# Minibinder variants against a KTSC domain-containing protein

The target was a KTSC domain-containing protein from Cyanobacteriota.

Target sequence: MQFNKLDLSNILAISHNDDYLAIAIDRGDRLDIIEIPAPKAAYEGLVQLNEIAASDSPELAASIDFYQLPGVQAEIPMLPVHSTMANSIGYDPDRHLLQIEFKNGSVYEYEGVDEETWEDLLSTNSPGGFYNREIKGNYRSRRLD

Starting binder sequence: MPRIRRIRLKTEEEAQAFLSEIVDSLEDFIERKFGGRPREARRFYRRVRAFNFAARESIREDFRRLEEEEREQ

In silico complex, binder last:
Amino acid sequence: MQFNKLDLSNILAISHNDDYLAIAIDRGDRLDIIEIPAPKAAYEGLVQLNEIAASDSPELAASIDFYQLPGVQAEIPMLPVHSTMANSIGYDPDRHLLQIEFKNGSVYEYEGVDEETWEDLLSTNSPGGFYNREIKGNYRSRRLD
Amino acid sequence: MPRIRRIRLKTEEEAQAFLSEIVDSLEDFIERKFGGRPREARRFYRRVRAFNFAARESIREDFRRLEEEEREQ
């Protein structure tokens, strides 16, 4: 098993072989090598984070788009809602992405939604009506399942 | 001399808990390194969230696959 050295807090090294991610953790009084089943994409994501953290260059940090790496997807915190239309809604203010989980189980992502529109959706007494008037058909969208 | 312990996590719950430990360590590191540079810190927090999401989905799928393989034996 061959390890790549990291400089990310107490995470000293990582390795990936045969669908397992191995992480060497400095516990102070011991070194733990912990293996979990994980795809190579998770290993590559940690390598990218280490490269950014080792750099004092904001240009390098800005040039690496983690969402472009294979197998990496944005995590958007989802808020449960009381609605006849949706189970939950979420928003990423850095990417202006609105995410809606509908009652039928489908999940959609909407691009270019500003934070004011998100706040209006949160505060409305009729999320389904708001969606139909202000969101549906007004933004580029994709299904996430 | 540090003692070396090799641990292979056997359940999805254990693996998800370990991932949380890794994410916490990364977030603490970002605050120490970039706390005085909030734009860079925010970009790093975003990337840690993306890593967390990708790794959690991969762990869930991998344990689902293992469960299916055990059933077929």

All structures and effects on binding described here were computed, not measured in experiments.

## 1. Binder positions 40, 44 and 63

The first variant changed Glu40 to Leu, Phe44 to Leu and Phe63 to Tyr, all in the binder's second helix. The starting design could not be placed reliably on the target, so the old contacts were unknown. The variant scored far above it and became the incumbent.

Leu40 now rested against target Ala61, and Leu44 against target Leu49, Ile52 and Phe66, while Tyr63 found no consistent partner. The leucines plausibly matched this nonpolar surface, though no mutation was tested alone.

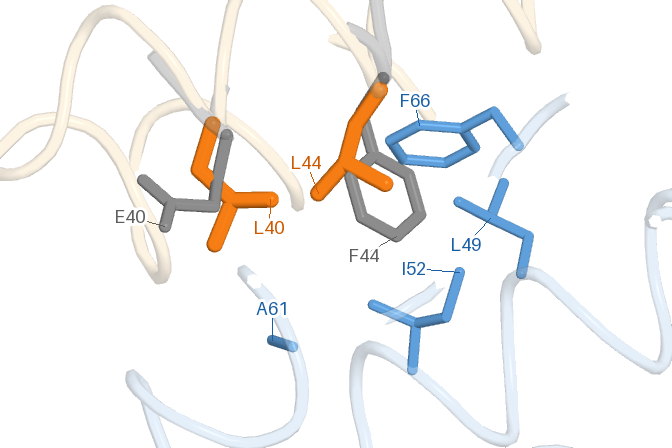
Phe44 to Leu and Glu40 to Leu near target Leu49, Ile52, Ala61 and Phe66, with the old binder overlaid on the new pose (old side chains gray, new orange, target residues blue). In every panel, a dashed line is a polar contact in that particular model; the description keeps to bonds found in a majority of the models.

## 2. Binder position 3

Arg3 to Ala shortened a loop residue whose backbone hydrogen-bonded to that of target Leu31. The modelled interaction was essentially unchanged, and the incumbent stayed. Alanine made the same bond, suggesting that the main chain did the work here.

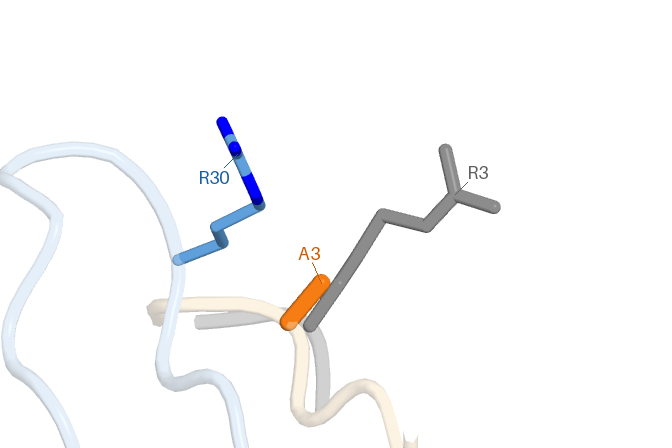
Arg3 to Ala beside target Arg30.

## 3. Binder positions 9, 37 and 44

Leu9 to Lys and Arg37 to Tyr, both in loops, came with Leu44 to Val. Leu9 had touched target Ile34, Arg37 had grazed target Pro58, and Leu44 had met target Leu49, Ile52 and Phe66. This combination scored below the incumbent and was dropped.

Lys9 still reached target Ile34, and Tyr37 leaned on target Pro58, but Val44 retained only target Leu49. Binder Ile7 gained a backbone hydrogen bond to target Glu35, and binder Arg47 a contact with target Leu49. Valine's shorter reach may have outweighed these gains, although the loop mutations could share the blame.

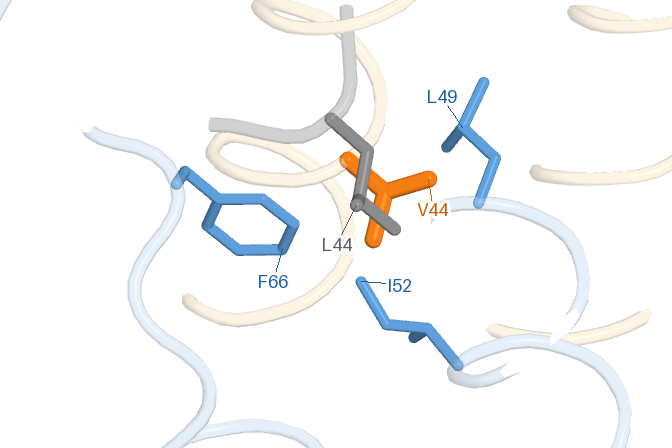
Leu44 to Val with target Leu49, Ile52 and Phe66.

## 4. Binder position 18

Phe18 to Leu replaced a first-helix ring that sat among target Ile23, Ile25, Ile34 and Ile36. The modelled interaction got much weaker, so phenylalanine stayed. The variant had no dependable placement on the target. Leucine, though hydrophobic, was probably too small to span these strand isoleucines and anchor the helix.

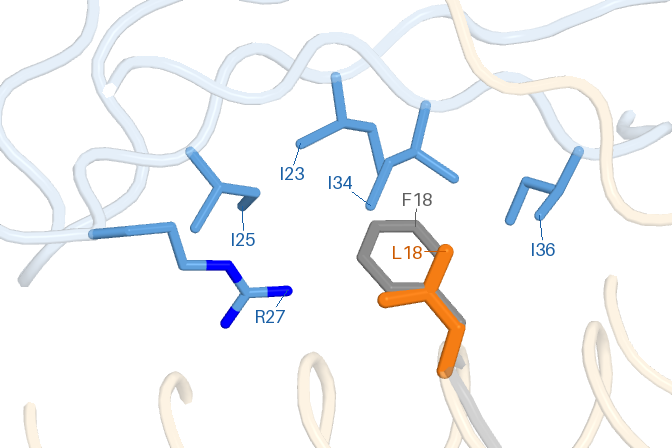
Phe18 to Leu, overlaid on the earlier pose, with target Ile23, Ile25, Ile34 and Ile36.

## 5. Binder position 62

Asp62 to Val altered a second-helix residue that hydrogen-bonded to target Tyr20 and lay against target Pro37. The variant scored above the incumbent and replaced it.

Val62 kept the proline contact without the hydrogen bond, and the binder shifted. Its Tyr63 reached target Pro37, its Arg47 moved from target Leu69 to Ile52, and its Leu40 left target Ala61. A compact nonpolar group may have suited the proline better than a carboxylate, which is costly to shield from water.

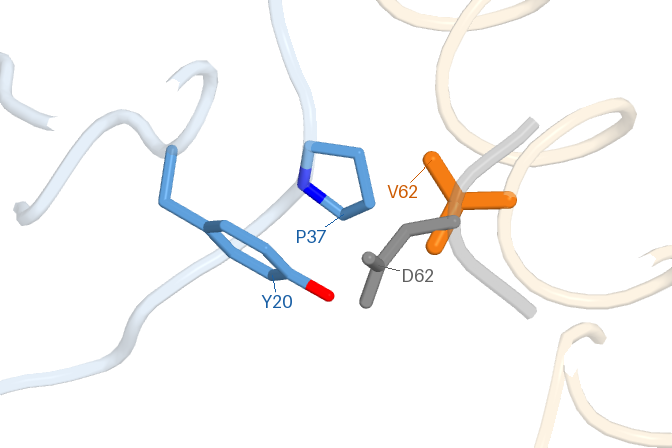
Asp62 to Val beside target Tyr20 and Pro37.

## 6. Binder positions 9 and 21

Leu9 to Val was paired with Glu21 to Ser. Leu9 had contacted target Ile34, while Glu21, in the first helix, had no regular partner. The pair scored far below the incumbent and was discarded.

Val9 only brushed target Ile34, Glu35 and Ile36, and Ser21 hydrogen-bonded to the backbone of target Asn4. Binder Phe34 and Arg47 lost target Ala53 and Ile52, respectively. Looser packing at position 9 was a possible cause, inseparable here from the loss of glutamate.

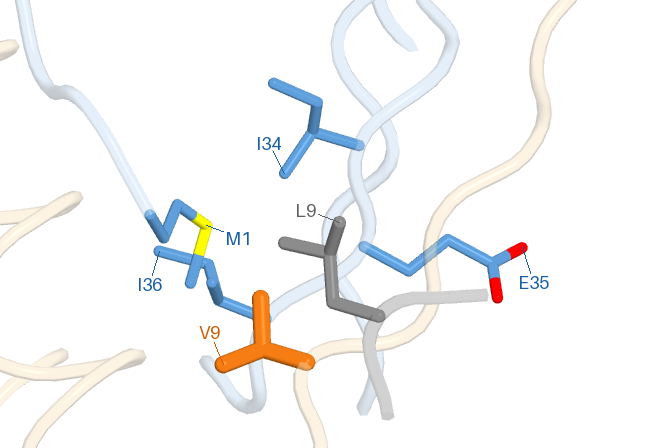
Leu9 to Val near target Ile34, Glu35 and Ile36.

## 7. Binder position 34

Phe34 to Ile removed a ring late in the first helix that lay against target Ala53 and Pro58. The modelled interaction got weaker, and the mutation was not kept. Isoleucine made no lasting contact with the target, presumably because its shorter, branched side chain could not bridge the gap.

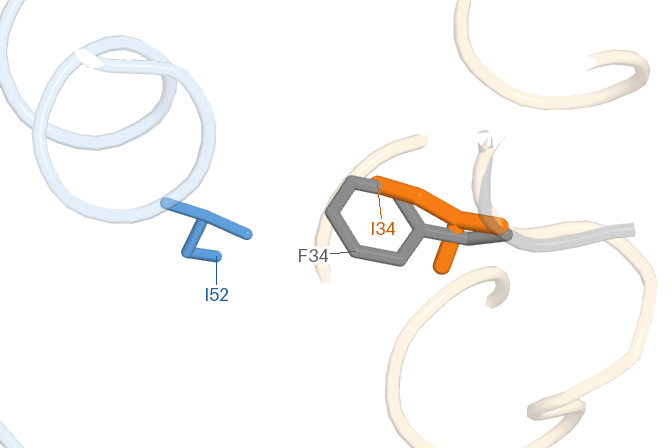
Phe34 to Ile near target Ile52, with the old binder overlaid on the new pose.

## 8. Binder positions 57 and 62

The second helix received Glu57 to His and Val62 to Ile. Glu57 had no stable target contact, and Val62 touched target Pro37. Scoring below the incumbent, the variant was set aside.

His57 also lacked a partner, and Ile62 stayed on the proline. Binder Leu40 regained target Ala61, while binder Arg47 lost target Ile52. Extra bulk at position 62 or the lost charge at 57 might have mattered, but the contacts did not settle which.

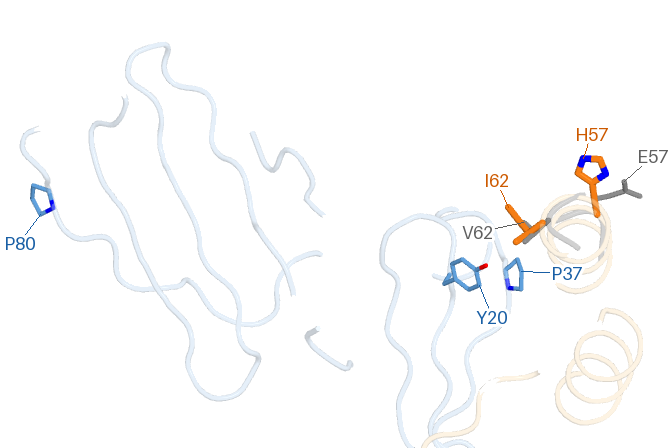
Val62 to Ile and Glu57 to His with target Tyr20, Pro37 and Pro80.

## 9. Binder positions 18 and 29

Phe18 to Leu and Phe29 to Gln removed two first-helix rings. Phe18 had covered the target's isoleucine cluster, and Phe29 had touched target Leu8 and Ala53. The modelled interaction became far weaker, and neither mutation was retained.

Leu18 reached only target Ile34. Gln29 hydrogen-bonded to target Asp7 and kept target Leu8, but lost target Ala53. Since Phe18 to Leu had been very damaging alone, glutamine's share could not be judged.

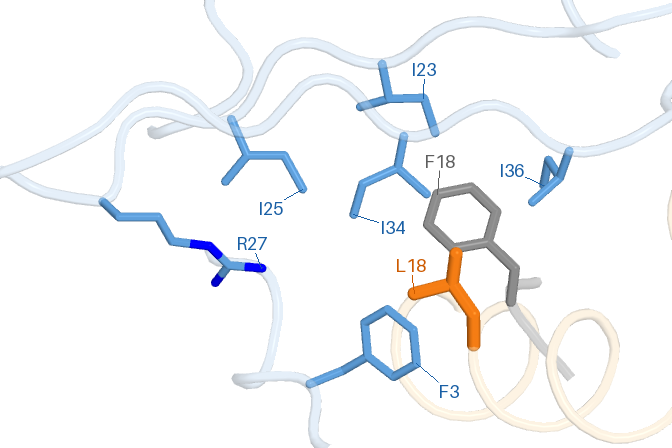
Phe18 to Leu among target Ile23, Ile25, Ile34 and Ile36.

## 10. Binder positions 2 and 29

This variant combined Pro2 to Ser with Phe29 to Arg. Pro2, in the opening loop, had rested on target Arg30, and Phe29 on target Leu8 and Ala53. It scored far below the incumbent, which remained in place.

Ser2 had no persistent contact, and Arg29 kept only target Ala53. Binder Ile22 and Ser25 picked up target Leu8, but binder Leu44 and Arg47 lost target Leu49 and Ile52. A charge probably fitted poorly in the ring's nonpolar site, though losing the proline may also have contributed.

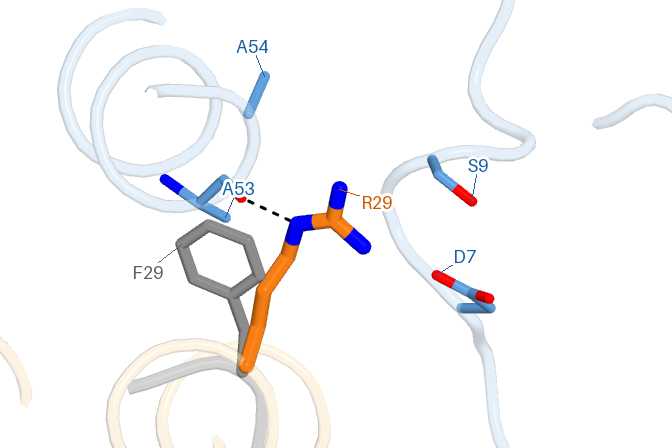
Phe29 to Arg near target Asp7, Ser9, Ala53 and Ala54, with the old binder overlaid on the new pose.

## 11. Binder positions 29 and 44

Phe29 to Tyr came with Leu44 to Lys. Phe29 had bridged target Leu8 and Ala53, and Leu44 had covered target Leu49 and Ile52. A weaker modelled interaction resulted, leaving the incumbent unchanged.

In a shifted pose, Tyr29 kept the ring's partners and added target Ala54, while binder Phe34 lost target Ala53. Lys44 hydrogen-bonded to the backbone of target Ile52, Ala53 and Ser55. Those bonds may not have repaid the lost hydrophobic packing, but neither mutation was isolated.

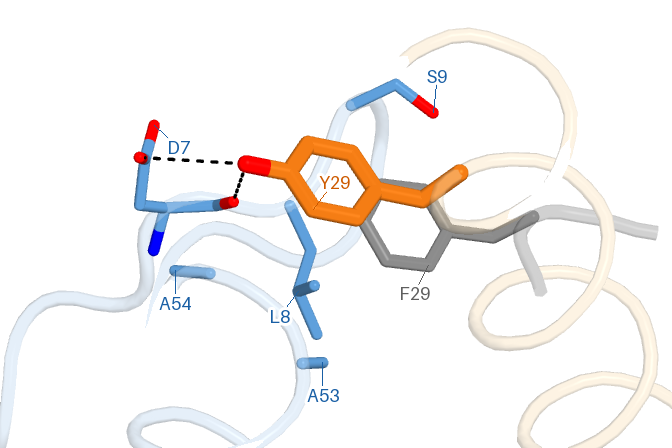
Phe29 to Tyr with target Leu8, Ala53 and Ala54.

## 12. Binder position 44

Leu44 to Trp enlarged the side chain facing target Leu49 and Ile52. The variant scored far below the incumbent, and leucine was retained. Tryptophan touched the same residues, but binder Phe34 lost target Ala53 and binder Arg47 lost target Ile52. The bulky indole likely held its neighbours away from the surface.

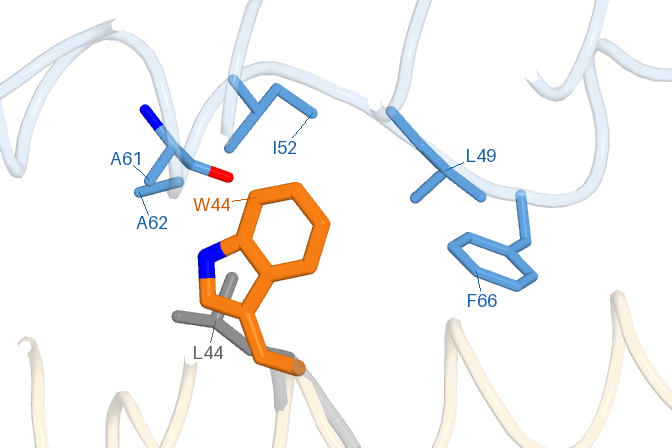
Leu44 to Trp near target Leu49, Ile52 and Phe66, with the old binder overlaid on the new pose.

## 13. Binder position 21

Glu21 to Ile made a first-helix residue with no consistent target partner hydrophobic. The modelled interaction got much weaker, and the variant was dropped.

Ile21 met target Phe3 and Leu6, and binder Leu40 regained target Ala61, while binder Arg47 lost target Ile52. These contacts did not explain so large a decline. Glutamate's charge may have mattered, which would also fit the earlier variant containing Ser21.

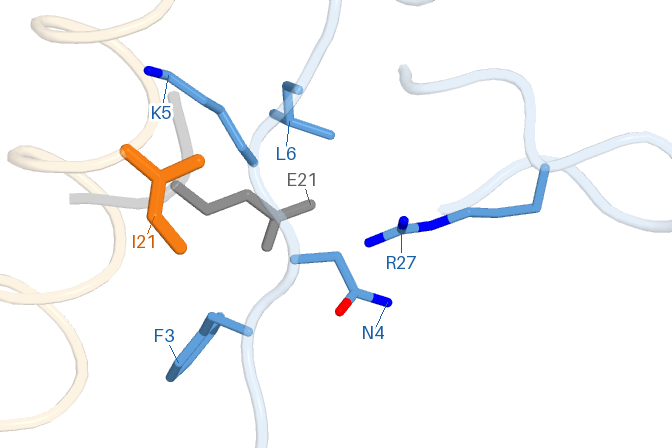
Glu21 to Ile with target Phe3, Leu6 and Arg27.

## 14. Binder position 18

Phe18 to Leu was tried alone in the design carrying Val62, where the ring still contacted target Ile23, Ile25, Ile34 and Ile36. It scored far below the incumbent and was rejected. As in variant 4, no reliable pose emerged, supporting the inference that this ring anchored the binder.

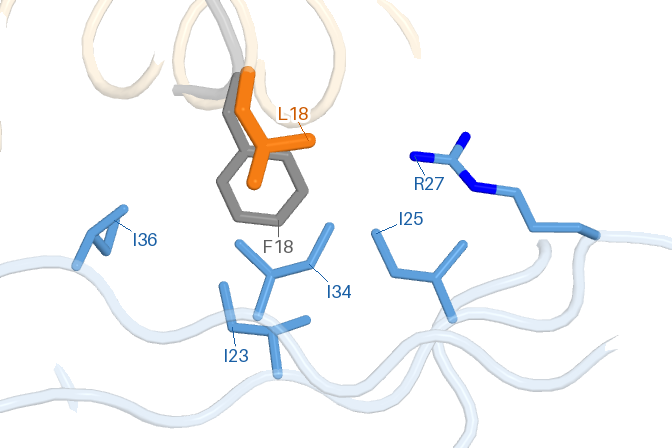
Phe18 to Leu, superposed on the earlier pose, beside target Ile23, Ile25, Ile34 and Ile36.

## 15. Binder position 29

Phe29 to Leu put a smaller hydrophobic group where the ring met target Leu8 and Ala53. The modelled interaction weakened, so Phe29 stayed. Leucine kept both partners, but the pose moved. The binder may have had to settle less favorably to reach them with a shorter side chain.

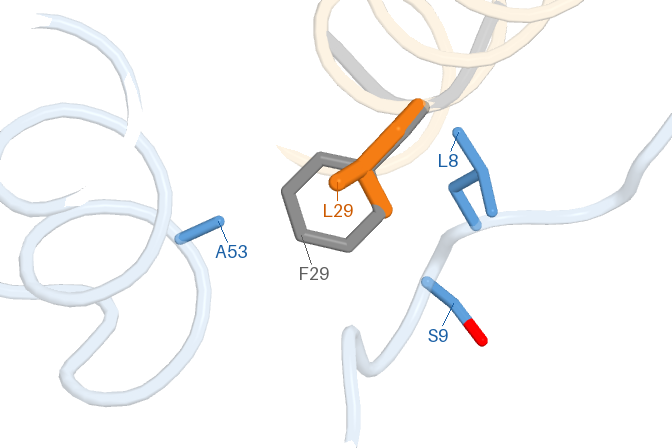
Phe29 to Leu near target Leu8, Ser9 and Ala53, with the old binder overlaid on the new pose.

## 16. Binder positions 3 and 5

Arg3 to Lys accompanied Arg5 to Gly. Arg3 had a backbone hydrogen bond with target Leu31. Arg5, in the binder's strand, had backbone bonds with target Leu31 and Ile33, formed a salt bridge with target Asp32, and lay against the like-charged target Arg30. The variant scored about level with the incumbent and was not adopted.

The backbone bonds all survived, while Arg5's side-chain contacts vanished. Losing an attraction and a repulsion together may have roughly cancelled out.

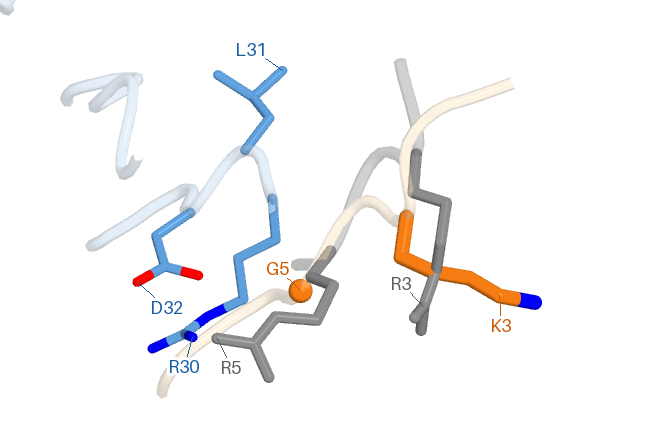
Arg5 to Gly and Arg3 to Lys along target Arg30, Leu31 and Asp32.

## 17. Binder positions 25 and 47

Ser25 to Met and Arg47 to Ile changed one residue in each helix. Ser25 had lacked a regular partner, and Arg47 had touched target Ile52. The modelled interaction got stronger, making this variant the incumbent.

Met25 reached target Asn10 and Ile11, and Ile47 settled against target Gly45 and Tyr67. Binder Arg43 also gained a hydrogen bond to the backbone of target Ala62. Both new side chains plausibly extended the nonpolar packing, though their separate contributions were unknown.

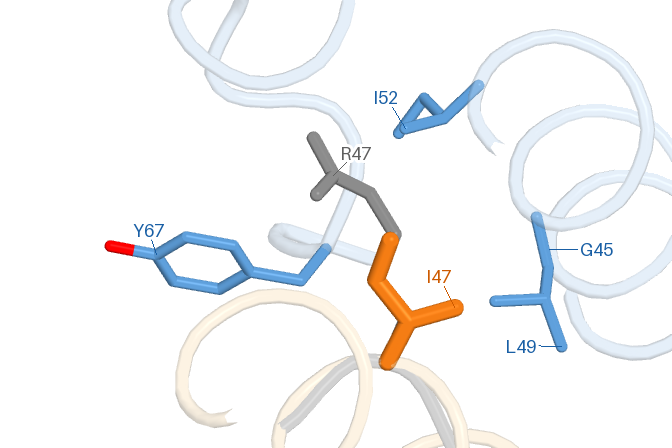
Arg47 to Ile near target Gly45, Leu49, Ile52 and Tyr67, with the old binder overlaid on the new pose.

## 18. Binder positions 6 and 53

Arg6 to Val, in the strand, was combined with Phe53 to Met, in the second helix. Arg6 had skimmed target Ile33, and Phe53 had rested on target Pro77. The modelled interaction hardly changed, and the incumbent stood. Val6 sat more fully against target Ile33, whereas Met53 made no sustained contact. A gain may have offset a loss, or both may have mattered little.

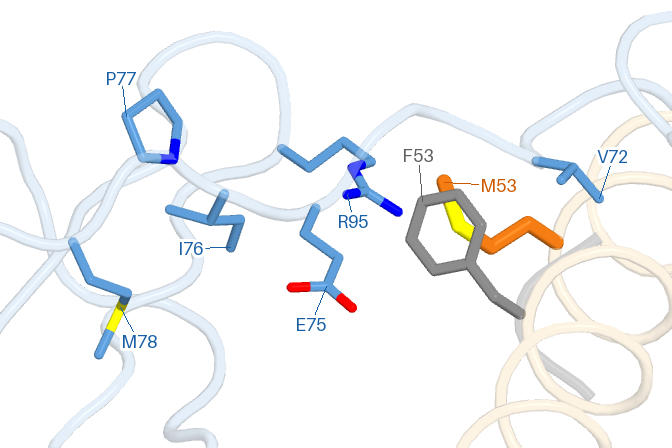
Phe53 to Met near target Val72, Ile76 and Pro77.

## The best design

Variant 17 was the best overall and scored far above the start. It carried Ser25 to Met, Glu40 to Leu, Phe44 to Leu, Arg47 to Ile, Asp62 to Val and Phe63 to Tyr.

Final binder sequence: MPRIRRIRLKTEEEAQAFLSEIVDMLEDFIERKFGGRPRLARRLYRIVRAFNFAARESIREVYRRLEEEEREQ

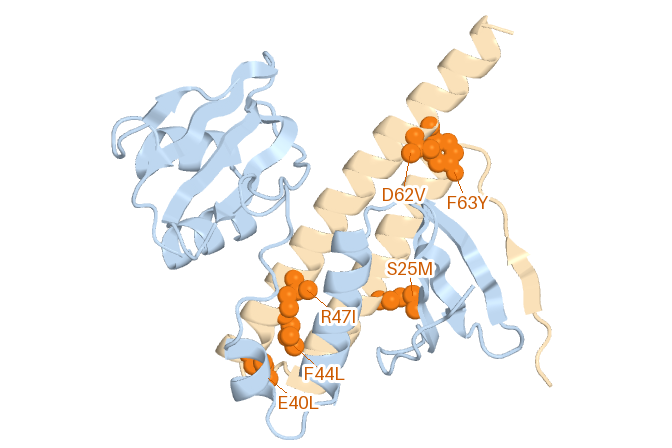
The whole final complex, with the target pale blue, the binder pale orange and side chains that differ from the start as orange spheres.

## What the target wants from a binder

The predictions favored a short strand paired with the backbone of target Leu31 and Ile33, alongside two helices presenting well-fitted hydrophobic side chains. Binder positions 3, 5 and 6 tolerated the substitutions tried.

In the binder's first helix, they favored phenylalanine at position 18, over target Ile23, Ile25, Ile34 and Ile36; at 29, against target Leu8 and Ala53; and at 34, against target Ala53 and Pro58. Smaller aliphatic replacements weakened predicted binding, most severely at 18. Glutamate was preferred at 21, perhaps for the salt bridge it made with target Arg27 in the final model.

In the second helix, the favored side chains were nonpolar and moderate in size: Leu44 on target Leu49 and Ile52, and Val62 on target Pro37. Binder Leu40, Ile47 and Tyr63, like first-helix Met25, belonged to favorable combinations but were never tested singly.

The predictions argued against trimming the first helix's rings, removing Glu21 or placing a group as bulky as tryptophan at 44. Less certainly, they disfavored charges at 29 and 44 and replacements for Leu9. New contacts or hydrogen bonds alone did not ensure a stronger modelled interaction.